Researcher: The target is a group II intron maturase-specific domain-containing protein from Streptomycetaceae: MRGWHLHTRTDLTFQELARRVNPKVAGWINYYGRFRPWELIPLLARINTYLLRWIRKKYKRLAAKRKALAKLQEIARRYPRMFAHWRLSPSQSAVLV

The starting binder is an antibody Fv: VH: QVQLQESGPGLVKPSETLSLTCTVSGFSVSDDLWHWVRQAPGKGLEWLGVIKGYAFTTYNTPFTSRLTISVDTSKNQFSLKLSSVTAADTAVYYCARADEGTFDHWGQGTLVTVSS VL: EIVLTQSPDFQSVTPKEKVTITCRASQSLSNFVHWYQQKPDQSPKLLIKHTSTLVSGIPSRFSGSGSGTDFTLTINSLEAEDAATYYCQQTSPISWTFGQGTKLEIK

Here is the predicted structure of the unmutated complex.
């Protein structure tokens, strides 16, 4: 499963996690955008789900899904290009519960 | 069989928030791409946005500041909120399911009128 | 931003006539262009997917073709029941857009 080993790397910062995943994500955006555009949104949703799992493991006070989602939305709002796929949805609406 | 049914107020005052809910039966709302599309009287179809489960949504560019799409898996519903409405937002609103890049299932549509 | 421009906006047609509706994209597309029929007071109905694939249950008088920026819906022998508005729709990664529509009426 993609991202499975990364969801346990709670020693990383958001920026370090982004550096590790962004090359693969950028490649997937390019491939699916050209050849299978209807599959891109499910892929982006899966990436955000892994980020949510990572936040819930890294921050015990954010283990509740609602709190972890609020954190993810805050980071996406403050750093809209931190993860490669966030440029496809420049507003916070691209990351939902 | 997949069925989609829009519900919500048919009349909304200017500057307020338009709020609609789509009830899904025959499929889990968490499993597919769910869309809102609208059609102003006498006009063409306009795509508003899409949601995939709890994890991704995106909106047509003109609506990014006013539109929120959300999902409630316990009720098997997804919803639309459009803030700061004007008469230009008067339309029939459809919810729809997408498969392989097409809208293969549609609700019957619900007219929302924005008027004082 | 991908804009789809249909032609014509309106056409009055005689039964049995061949009808051609075009959809021009503002940039080159793959085969991810689709066609819908909408009759008054009804939801849209998918006719053709992926440029040329006829949806099950749709009469064979409907066909689609095209590539690049130019796509076409053809009704080979118009029936009275085909009076409706027709829309093209494209799928891009995060943008799903419709043409403005083409209304067909019976003479």
């Amino acid at each position: 499963m993609r991202g499975w080993h990364l969801h346990t790397r709670t020693d990383l910062t958001f920026q370090e996690l982004a550096r590790r995943v962004n090359p693969k994500v950028a490649g997937w955006i390019n491939y699916y955008g050209r050849f299978r555009p209807w599959e891109l949104i499910p892929l982006l949703a899966r990436i955000n789900t892994y980020l949510l799992r990572w936040i819930r493991k890294k921050y015990k006070r954010l283990a509740a899904k609602r709190k972890a989602l609020a954190k993810l939305q805050e980071i996406a709002r403050r750093y809209p290009r931190m993860f490669a796929h966030w440029r496809l949805s420049p507003s916070q609406s691209a990351v939902l519960v | 069989q997949v069925q989609l049914q829009e519900s919500g107020p048919g009349l909304v005052k200017p500057s307020e928030t338009l709020s609609l809910t789509c009830t899904v039966s025959g499929f889990s709302v968490s499993d597919d791409l769910w869309h809102w599309v609208r059609q102003a009287p006498g006009k063409g179809l306009e795509w508003l946005g899409v949601i995939k489960g709890y994890a991704f949504t995106t909106y047509n560019t003109p609506f990014t500041s006013r539109l929120t799409i959300s999902v409630d898996t316990s009720k098997n519903q997804f919803s639309l909120k459009l803030s700061s409405v004007t008469a230009a937002d008067t339309a029939v609103y459809y919810c729809a399911r997408a498969d392989e890049g097409t809208f293969d299932h549609w609700g019957q549509g619900t007219l929302v009128t924005v008027s004082s | 931003e991908i804009v789809l421009t249909q032609s014509p906006d309106f056409q009055s047609v005689t039964p049995k006539e061949k009808v051609t509706i075009t959809c021009r994209a503002s940039q080159s597309l793959s085969n991810f262009v689709h066609w819908y029929q909408q009759k008054p007071d009804q939801s849209p109905k998918l006719l053709i997917k992926h440029t040329s694939t006829l949806v099950s249950g749709i009469p064979s008088r409907f066909s689609g073709s095209g590539s690049g920026t130019d796509f076409t819906l053809t009704i080979n022998s118009l029936e009275a029941e085909d009076a409706a508005t027709y829309y093209c729709q494209q799928t891009s990664p995060i943008s799903w857009t419709f043409g403005q529509g083409t209304k067909l009426e019976i003479k």

Where do they meet?

Modeller: On a helical surface running from target Gly33 to Asn48, at Lys65, and along the tail from Leu88 to Val97. Binder residues carry HC or LC, for heavy or light chain, and unprefixed residues are the target's. Numbering is sequential along each chain.

HC Leu33, HC Lys52 and HC Phe56 together cover a nonpolar patch of Ile41, Pro42, Leu44 and Ala45. HC Tyr54, HC Thr57 and LC Ile94 meet the tail, while LC Phe32 and LC Pro93 sit around Pro37. All structures and binding effects here are computed, and none of these binders has been made or assayed.

Researcher: Is binding enhanced by HC Y54D with HC E100R?

Modeller: No, it is predicted to be essentially unaltered. In CDR-H2, HC Tyr54 rests against Lys65 and Val97, with a backbone hydrogen bond to the latter. Aspartate trades these for a salt bridge to Lys65. In CDR-H3, arginine lies against Trp38, which the glutamate only grazes. The gains and losses may cancel. The parent sequence, meaning the best design so far, stays as it is.

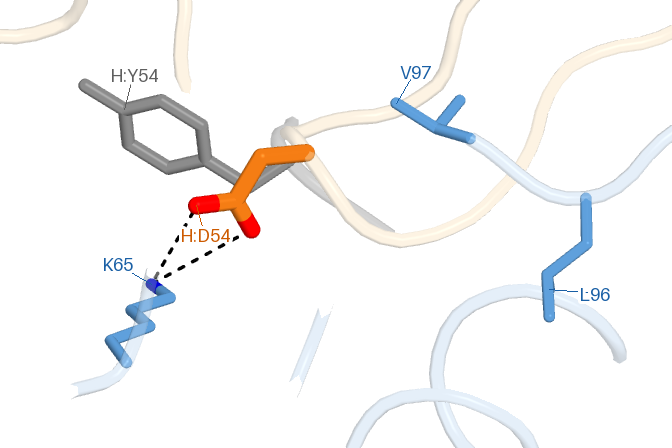
HC Y54D near target Lys65, Leu96 and Val97, with the old side chain gray, the new one orange and the target residues blue. These views use one predicted model apiece and draw its polar contacts as dashes; some don't hold up in repeat predictions, and the text doesn't count them.

Researcher: Is HC Y54V with LC I94E bad news for binding?

Modeller: Yes, predicted binding suffers badly, and no reliable bound arrangement emerges. In the parent sequence, LC Ile94 of CDR-L3 touches Leu88, so glutamate may put a charge against a nonpolar side chain. Valine also removes the ring beside Lys65. Either change could be responsible.

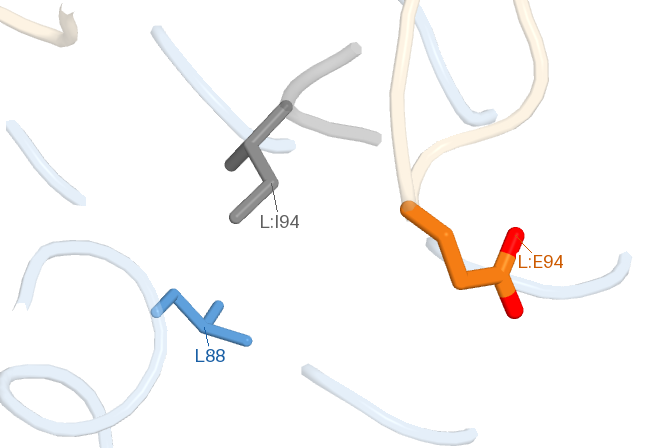
LC I94E beside target Leu88, with the variant laid onto the parent's pose.

Researcher: If HC K52F and HC F56W were the only differences from the parent sequence, would binding remain the same?

Modeller: No, it is expected to decrease, and the binder's placement becomes uncertain. HC Lys52 lies over Pro42 and Ala45, beside HC Phe56 on Ile41, Leu44 and Ala45. Two bulkier CDR-H2 side chains may crowd this helix face.

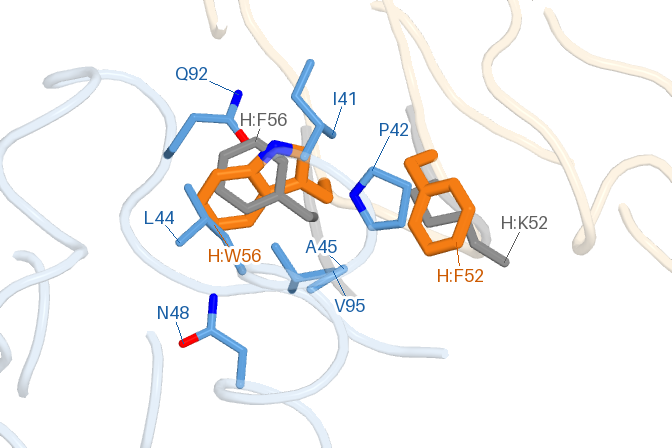
HC F56W and HC K52F with target Ile41, Pro42, Leu44 and Ala45.

Researcher: Does HC T57A reduce affinity?

Modeller: No, modelled affinity seems steady. This CDR-H2 threonine contacts Ser93 and Leu96 and makes backbone hydrogen bonds involving Ser89 and Ala94. Alanine merely brushes Ser91 and Ser93, and HC Tyr54 leaves Lys65. That these losses cost so little suggests an adaptable target tail. The change is not kept at this step.

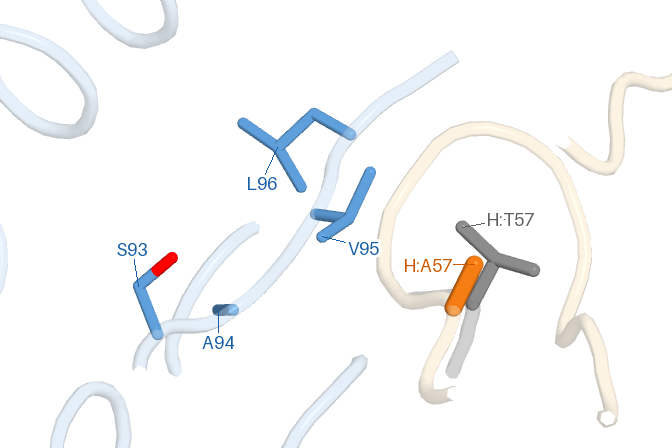
HC T57A beside target Ser93, Ala94, Val95 and Leu96.

Researcher: Predict the direction in which HC A55H with HC T57V shifts affinity.

Modeller: Neither direction; predicted affinity is likely unchanged. HC His55 keeps alanine's contact with Ala45 and its backbone hydrogen bond to Asn48, and adds a hydrogen bond to Thr49. HC Val57 retains Leu96 but loses the hydrogen bonds to the tail. One may offset the other, and the parent sequence stands.

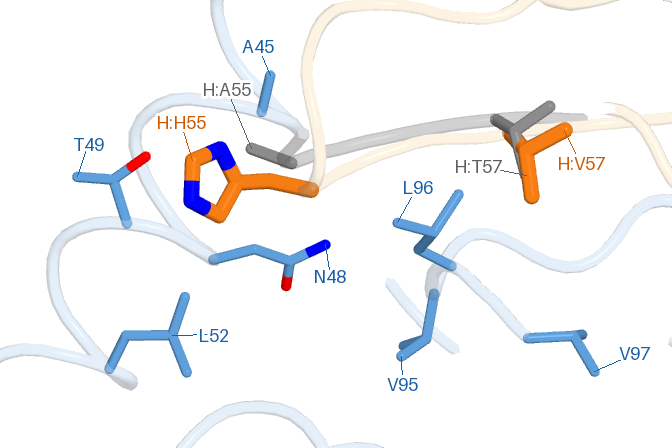
HC A55H and HC T57V with target Ala45, Asn48, Thr49 and Leu96.

Researcher: Is binding enhanced by HC K52D with LC S92V?

Modeller: No, it is predicted to be greatly diminished, with no dependable pose. Lysine's long carbon chain can lie on Pro42 and Ala45, whereas aspartate would hold its charge close to that nonpolar surface. LC Ser92 in CDR-L3 only skims Pro37, but its change may contribute too.

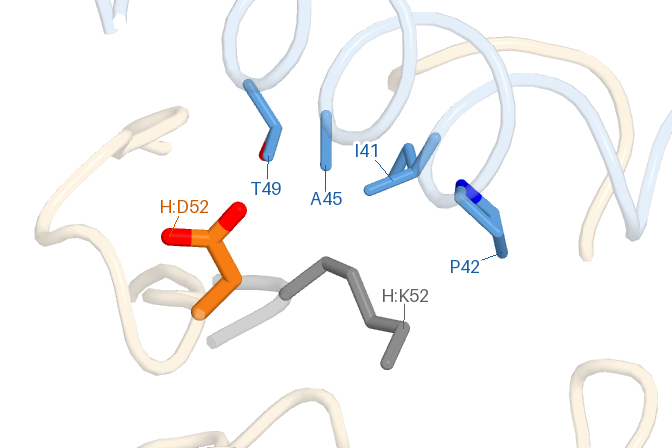
HC K52D with target Ile41, Pro42, Ala45 and Thr49.

Researcher: Is HC K52L with HC Y54W bad news?

Modeller: Yes, computed binding suffers, and the new contacts cannot be trusted. Leucine is nonpolar, but its branched shape may fit Pro42 and Ala45 less well than flexible lysine. Tryptophan may also be too large beside Lys65 and Val97.

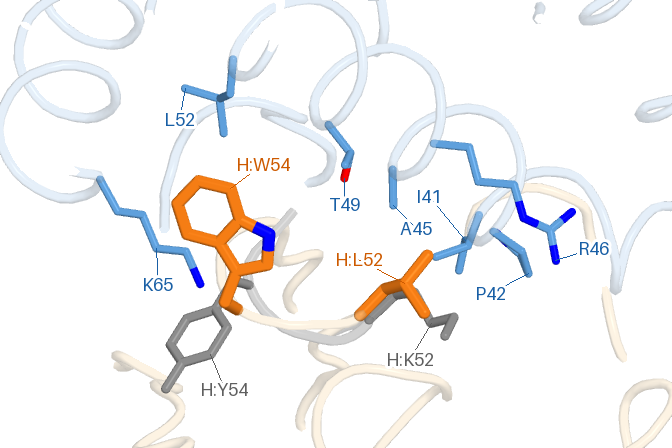
HC Y54W and HC K52L with target Pro42, Ala45, Leu52 and Lys65.

Researcher: If only HC K52V and HC G101I differed, would binding remain the same?

Modeller: No, it is predicted to decrease sharply, leaving no settled complex. Valine lacks lysine's reach toward Pro42 and Ala45. HC Gly101 sits at the edge of Trp38, where isoleucine could crowd the target or distort CDR-H3.

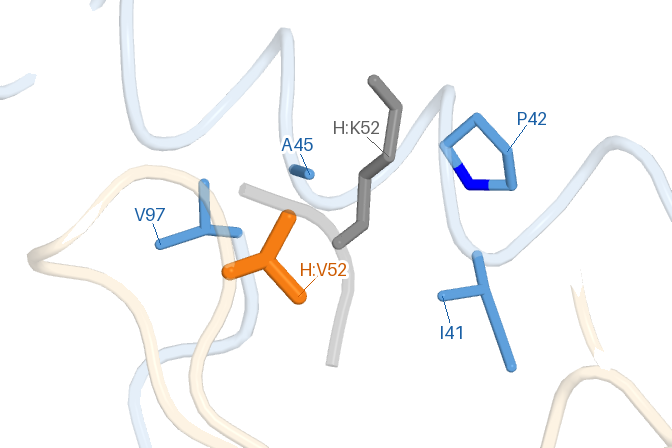
HC K52V with target Ile41, Pro42, Ala45 and Val97.

Researcher: Does HC T57A with LC P93N reduce affinity?

Modeller: No, predicted affinity seems to increase, and both changes enter the parent sequence. LC Pro93 contacts Gly33, Pro37 and Leu40, while asparagine just grazes Pro37. HC Ala57 again gives up threonine's hydrogen bonds for faint contact with the tail. These thinner contacts do not explain the gain. Since HC T57A alone is neutral, LC P93N appears to matter, by itself or in combination, perhaps by freeing the CDR-L3 backbone from proline's constraint.

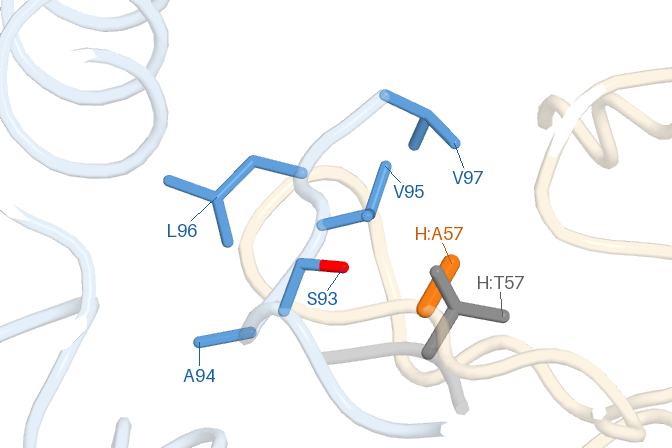
HC T57A beside the target stretch from Ser93 to Val97.

Researcher: Which way does HC F56V shift affinity?

Modeller: Downward; computed affinity likely drops. Phenylalanine spans Ile41, Leu44 and Ala45, whereas valine reaches only Ala45 and Leu96. The binder shifts, and despite some new contacts, HC Leu33 loses Ile41, HC Lys52 loses Ala45 and HC Tyr54 loses Lys65. This single change suggests that the ring seats the binder on the helix.

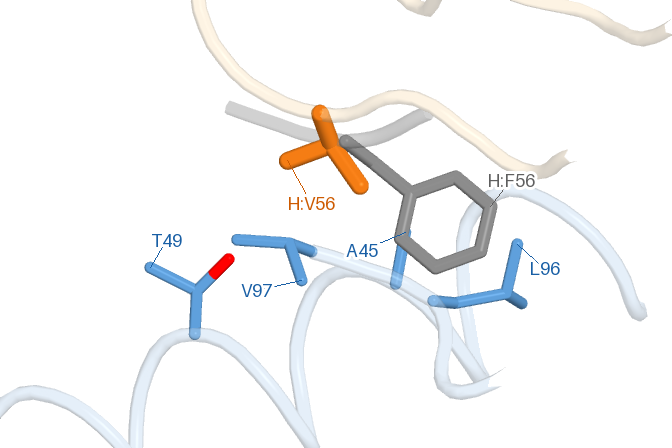
HC F56V with target Ala45, Thr49, Leu96 and Val97, the old binder laid onto the new pose.

Researcher: Is binding enhanced by HC F56Y with HC G101I?

Modeller: No, modelled binding is much diminished, and no convincing pose remains. Tyrosine would bring a hydroxyl toward the nonpolar Ile41 and Leu44, and isoleucine again adds bulk near Trp38. Both steps with HC G101I fare very poorly, although neither isolates it.

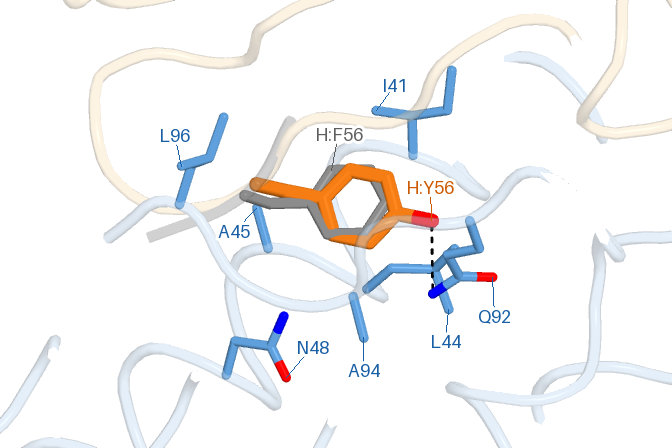
HC F56Y with target Ile41, Leu44, Ala45 and Asn48.

Researcher: Is HC E100L bad news for binding?

Modeller: Yes, predicted binding suffers severely, and the binder cannot be placed reliably. In the current parent sequence, HC Glu100 lies against Trp38. Arginine is tolerated here alongside HC Y54D, so negative charge seems dispensable. The position may need a long, flexible side chain whose polar tip can face water.

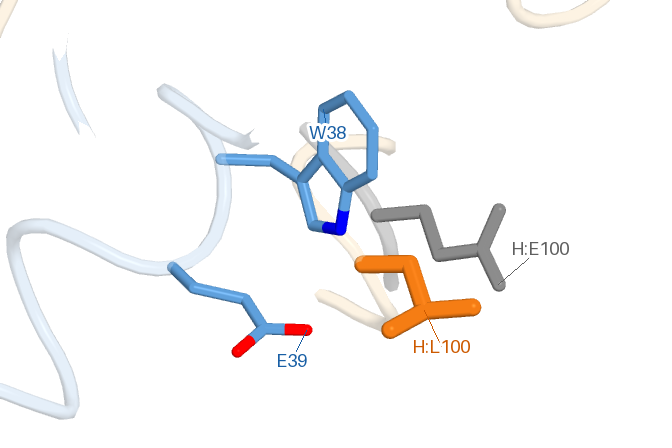
HC E100L beside target Trp38 and Glu39.

Researcher: If HC A98S and HC D99Y were the only differences, would binding remain the same?

Modeller: No, it is expected to increase, and both are carried forward. Neither CDR-H3 position holds a steady target contact before or after, but LC Ile94 gains contact with Leu44. The effect may be indirect, through loop shape or the fit between the two chains, and neither change can be credited alone.

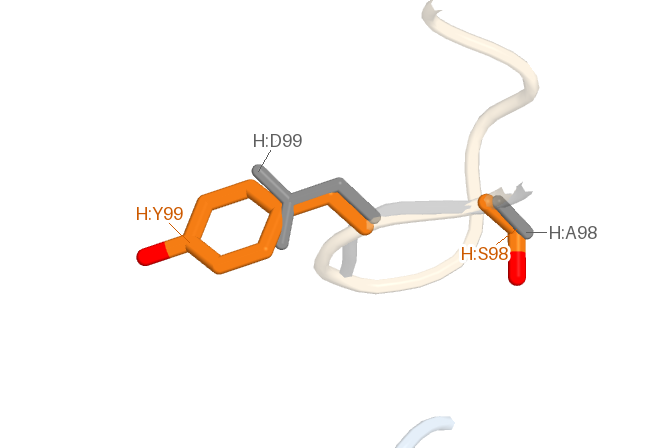
HC A98S and HC D99Y, with no target residue near enough to be drawn.

Researcher: Does HC T58N with HC Y59N reduce affinity?

Modeller: No, computed affinity seems steady. In CDR-H2, HC Asn58 preserves threonine's hydrogen bond to Ser89 and adds contact with Ala94. HC Asn59, like the tyrosine, hardly meets Ser93. Small polar residues seem adequate beside these serines, but the parent sequence is retained.

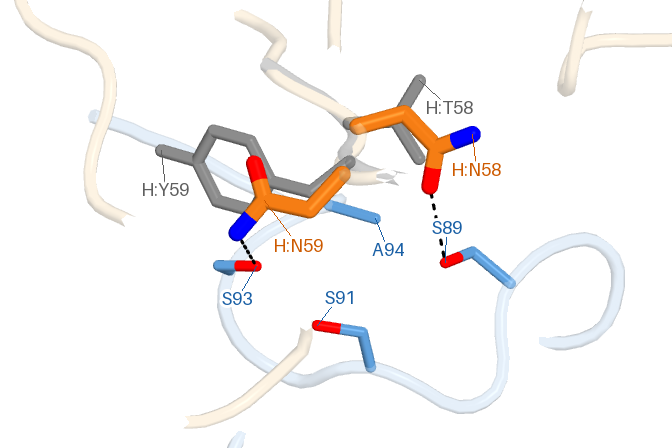
HC T58N and HC Y59N with target Ser89, Ser91, Ser93 and Ala94.

Researcher: Predict the direction for HC K52Q with LC W96S.

Modeller: Downward; predicted affinity likely drops steeply, with no trustworthy pose. HC Lys52 contacts Ala45, and LC Trp96 in CDR-L3 covers Ile41. Serine could leave a gap over that hydrophobic residue, though the loss of lysine may count as well.

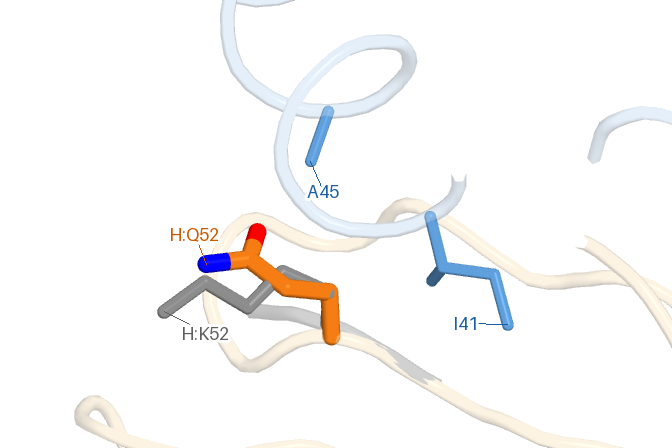
HC K52Q near target Ile41 and Ala45, with the variant laid onto the parent's pose.

Researcher: Is binding enhanced by LC S92N?

Modeller: No, it is predicted to be diminished. Serine and asparagine both only skim Gly33 and Pro37, so the contacts offer no explanation. The loop may simply accommodate a smaller side chain better.

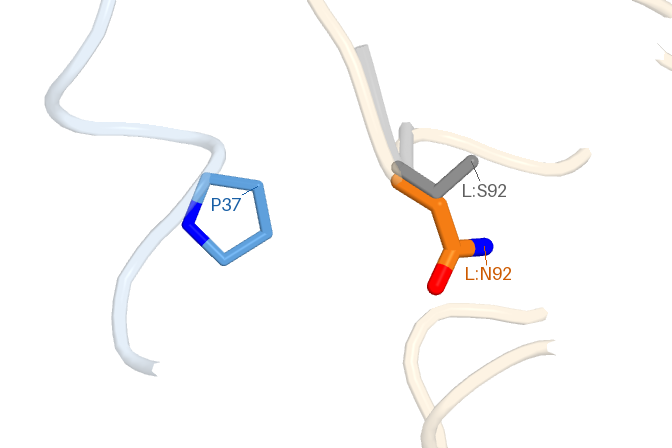
LC S92N beside target Pro37.

Researcher: Is HC F56Y with LC I94V bad news?

Modeller: Yes, modelled binding suffers. Tyrosine keeps the ring's contacts with Ile41, Leu44 and Ala45. LC Val94, one carbon smaller than isoleucine, holds Leu40, Ile41 and Leu88 but loses Leu44 and Ser89. That shorter reach is a plausible cause, though the tyrosine hydroxyl could also carry a cost.

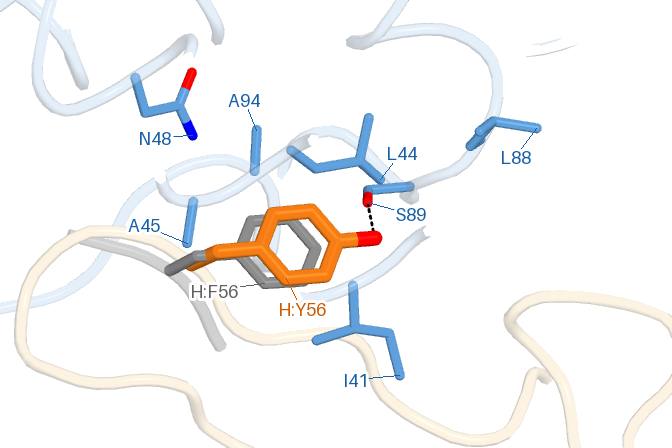
HC F56Y with target Ile41, Leu44, Ala45, Leu88 and Ser89.

Researcher: If HC L33V were the only difference, would binding remain the same?

Modeller: No, it is predicted to increase, and the change is kept. In CDR-H1, leucine touches Ile41 and Pro42, while valine touches only Ile41. Elsewhere, HC Tyr59 gains contact with Ser91. The smaller side chain may let neighbouring loops settle more comfortably.

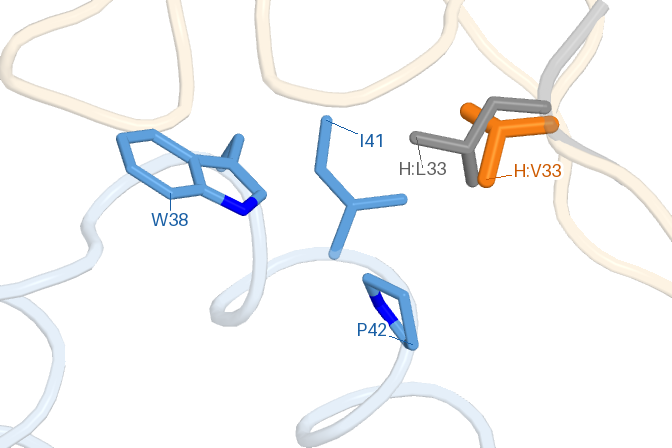
HC L33V with target Trp38, Ile41 and Pro42.

Researcher: Which design ranks highest overall?

Modeller: The one carrying HC L33V, HC T57A, HC A98S, HC D99Y and LC P93N: VH: QVQLQESGPGLVKPSETLSLTCTVSGFSVSDDVWHWVRQAPGKGLEWLGVIKGYAFATYNTPFTSRLTISVDTSKNQFSLKLSSVTAADTAVYYCARSYEGTFDHWGQGTLVTVSS VL: EIVLTQSPDFQSVTPKEKVTITCRASQSLSNFVHWYQQKPDQSPKLLIKHTSTLVSGIPSRFSGSGSGTDFTLTINSLEAEDAATYYCQQTSNISWTFGQGTKLEIK

It is predicted to bind far better than the start, and its interface is modelled with confidence.

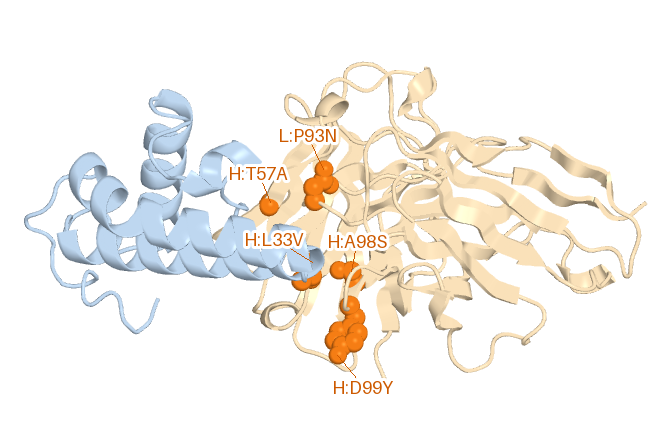
The whole final complex, with the target pale blue, the binder pale orange and the side chains that differ from the start as orange spheres.

Researcher: What does this target want from a binder?

Modeller: The predictions favor well-fitted nonpolar cover around Ile41 and Leu44, from HC Phe56, LC Ile94, LC Trp96 and the compact HC Val33 and HC Val50. They favor long, flexible HC Lys52 over Pro42 and Ala45. Every replacement of it fares worse, though each comes with a second change. Trp38 is met by the rings of LC Phe32 and LC His50 and by HC Glu100, where a long polar side chain seems to suit.

The target's tail makes hydrogen bonds with HC Thr58 and the backbone of framework HC Val71, and appears tolerant of several side chains at HC positions 57 to 59. Residues with little or no contact also seem to count, as with LC Asn93 and the pairing of HC Ser98 with HC Tyr99.

The predictions argue against valine at HC 56, leucine at HC 100 and asparagine at LC 92. From paired changes, and so less surely, they also disfavor bulk at HC 101, a larger ring at HC 56, a charged or shorter residue at LC 94, and a small one at LC 96.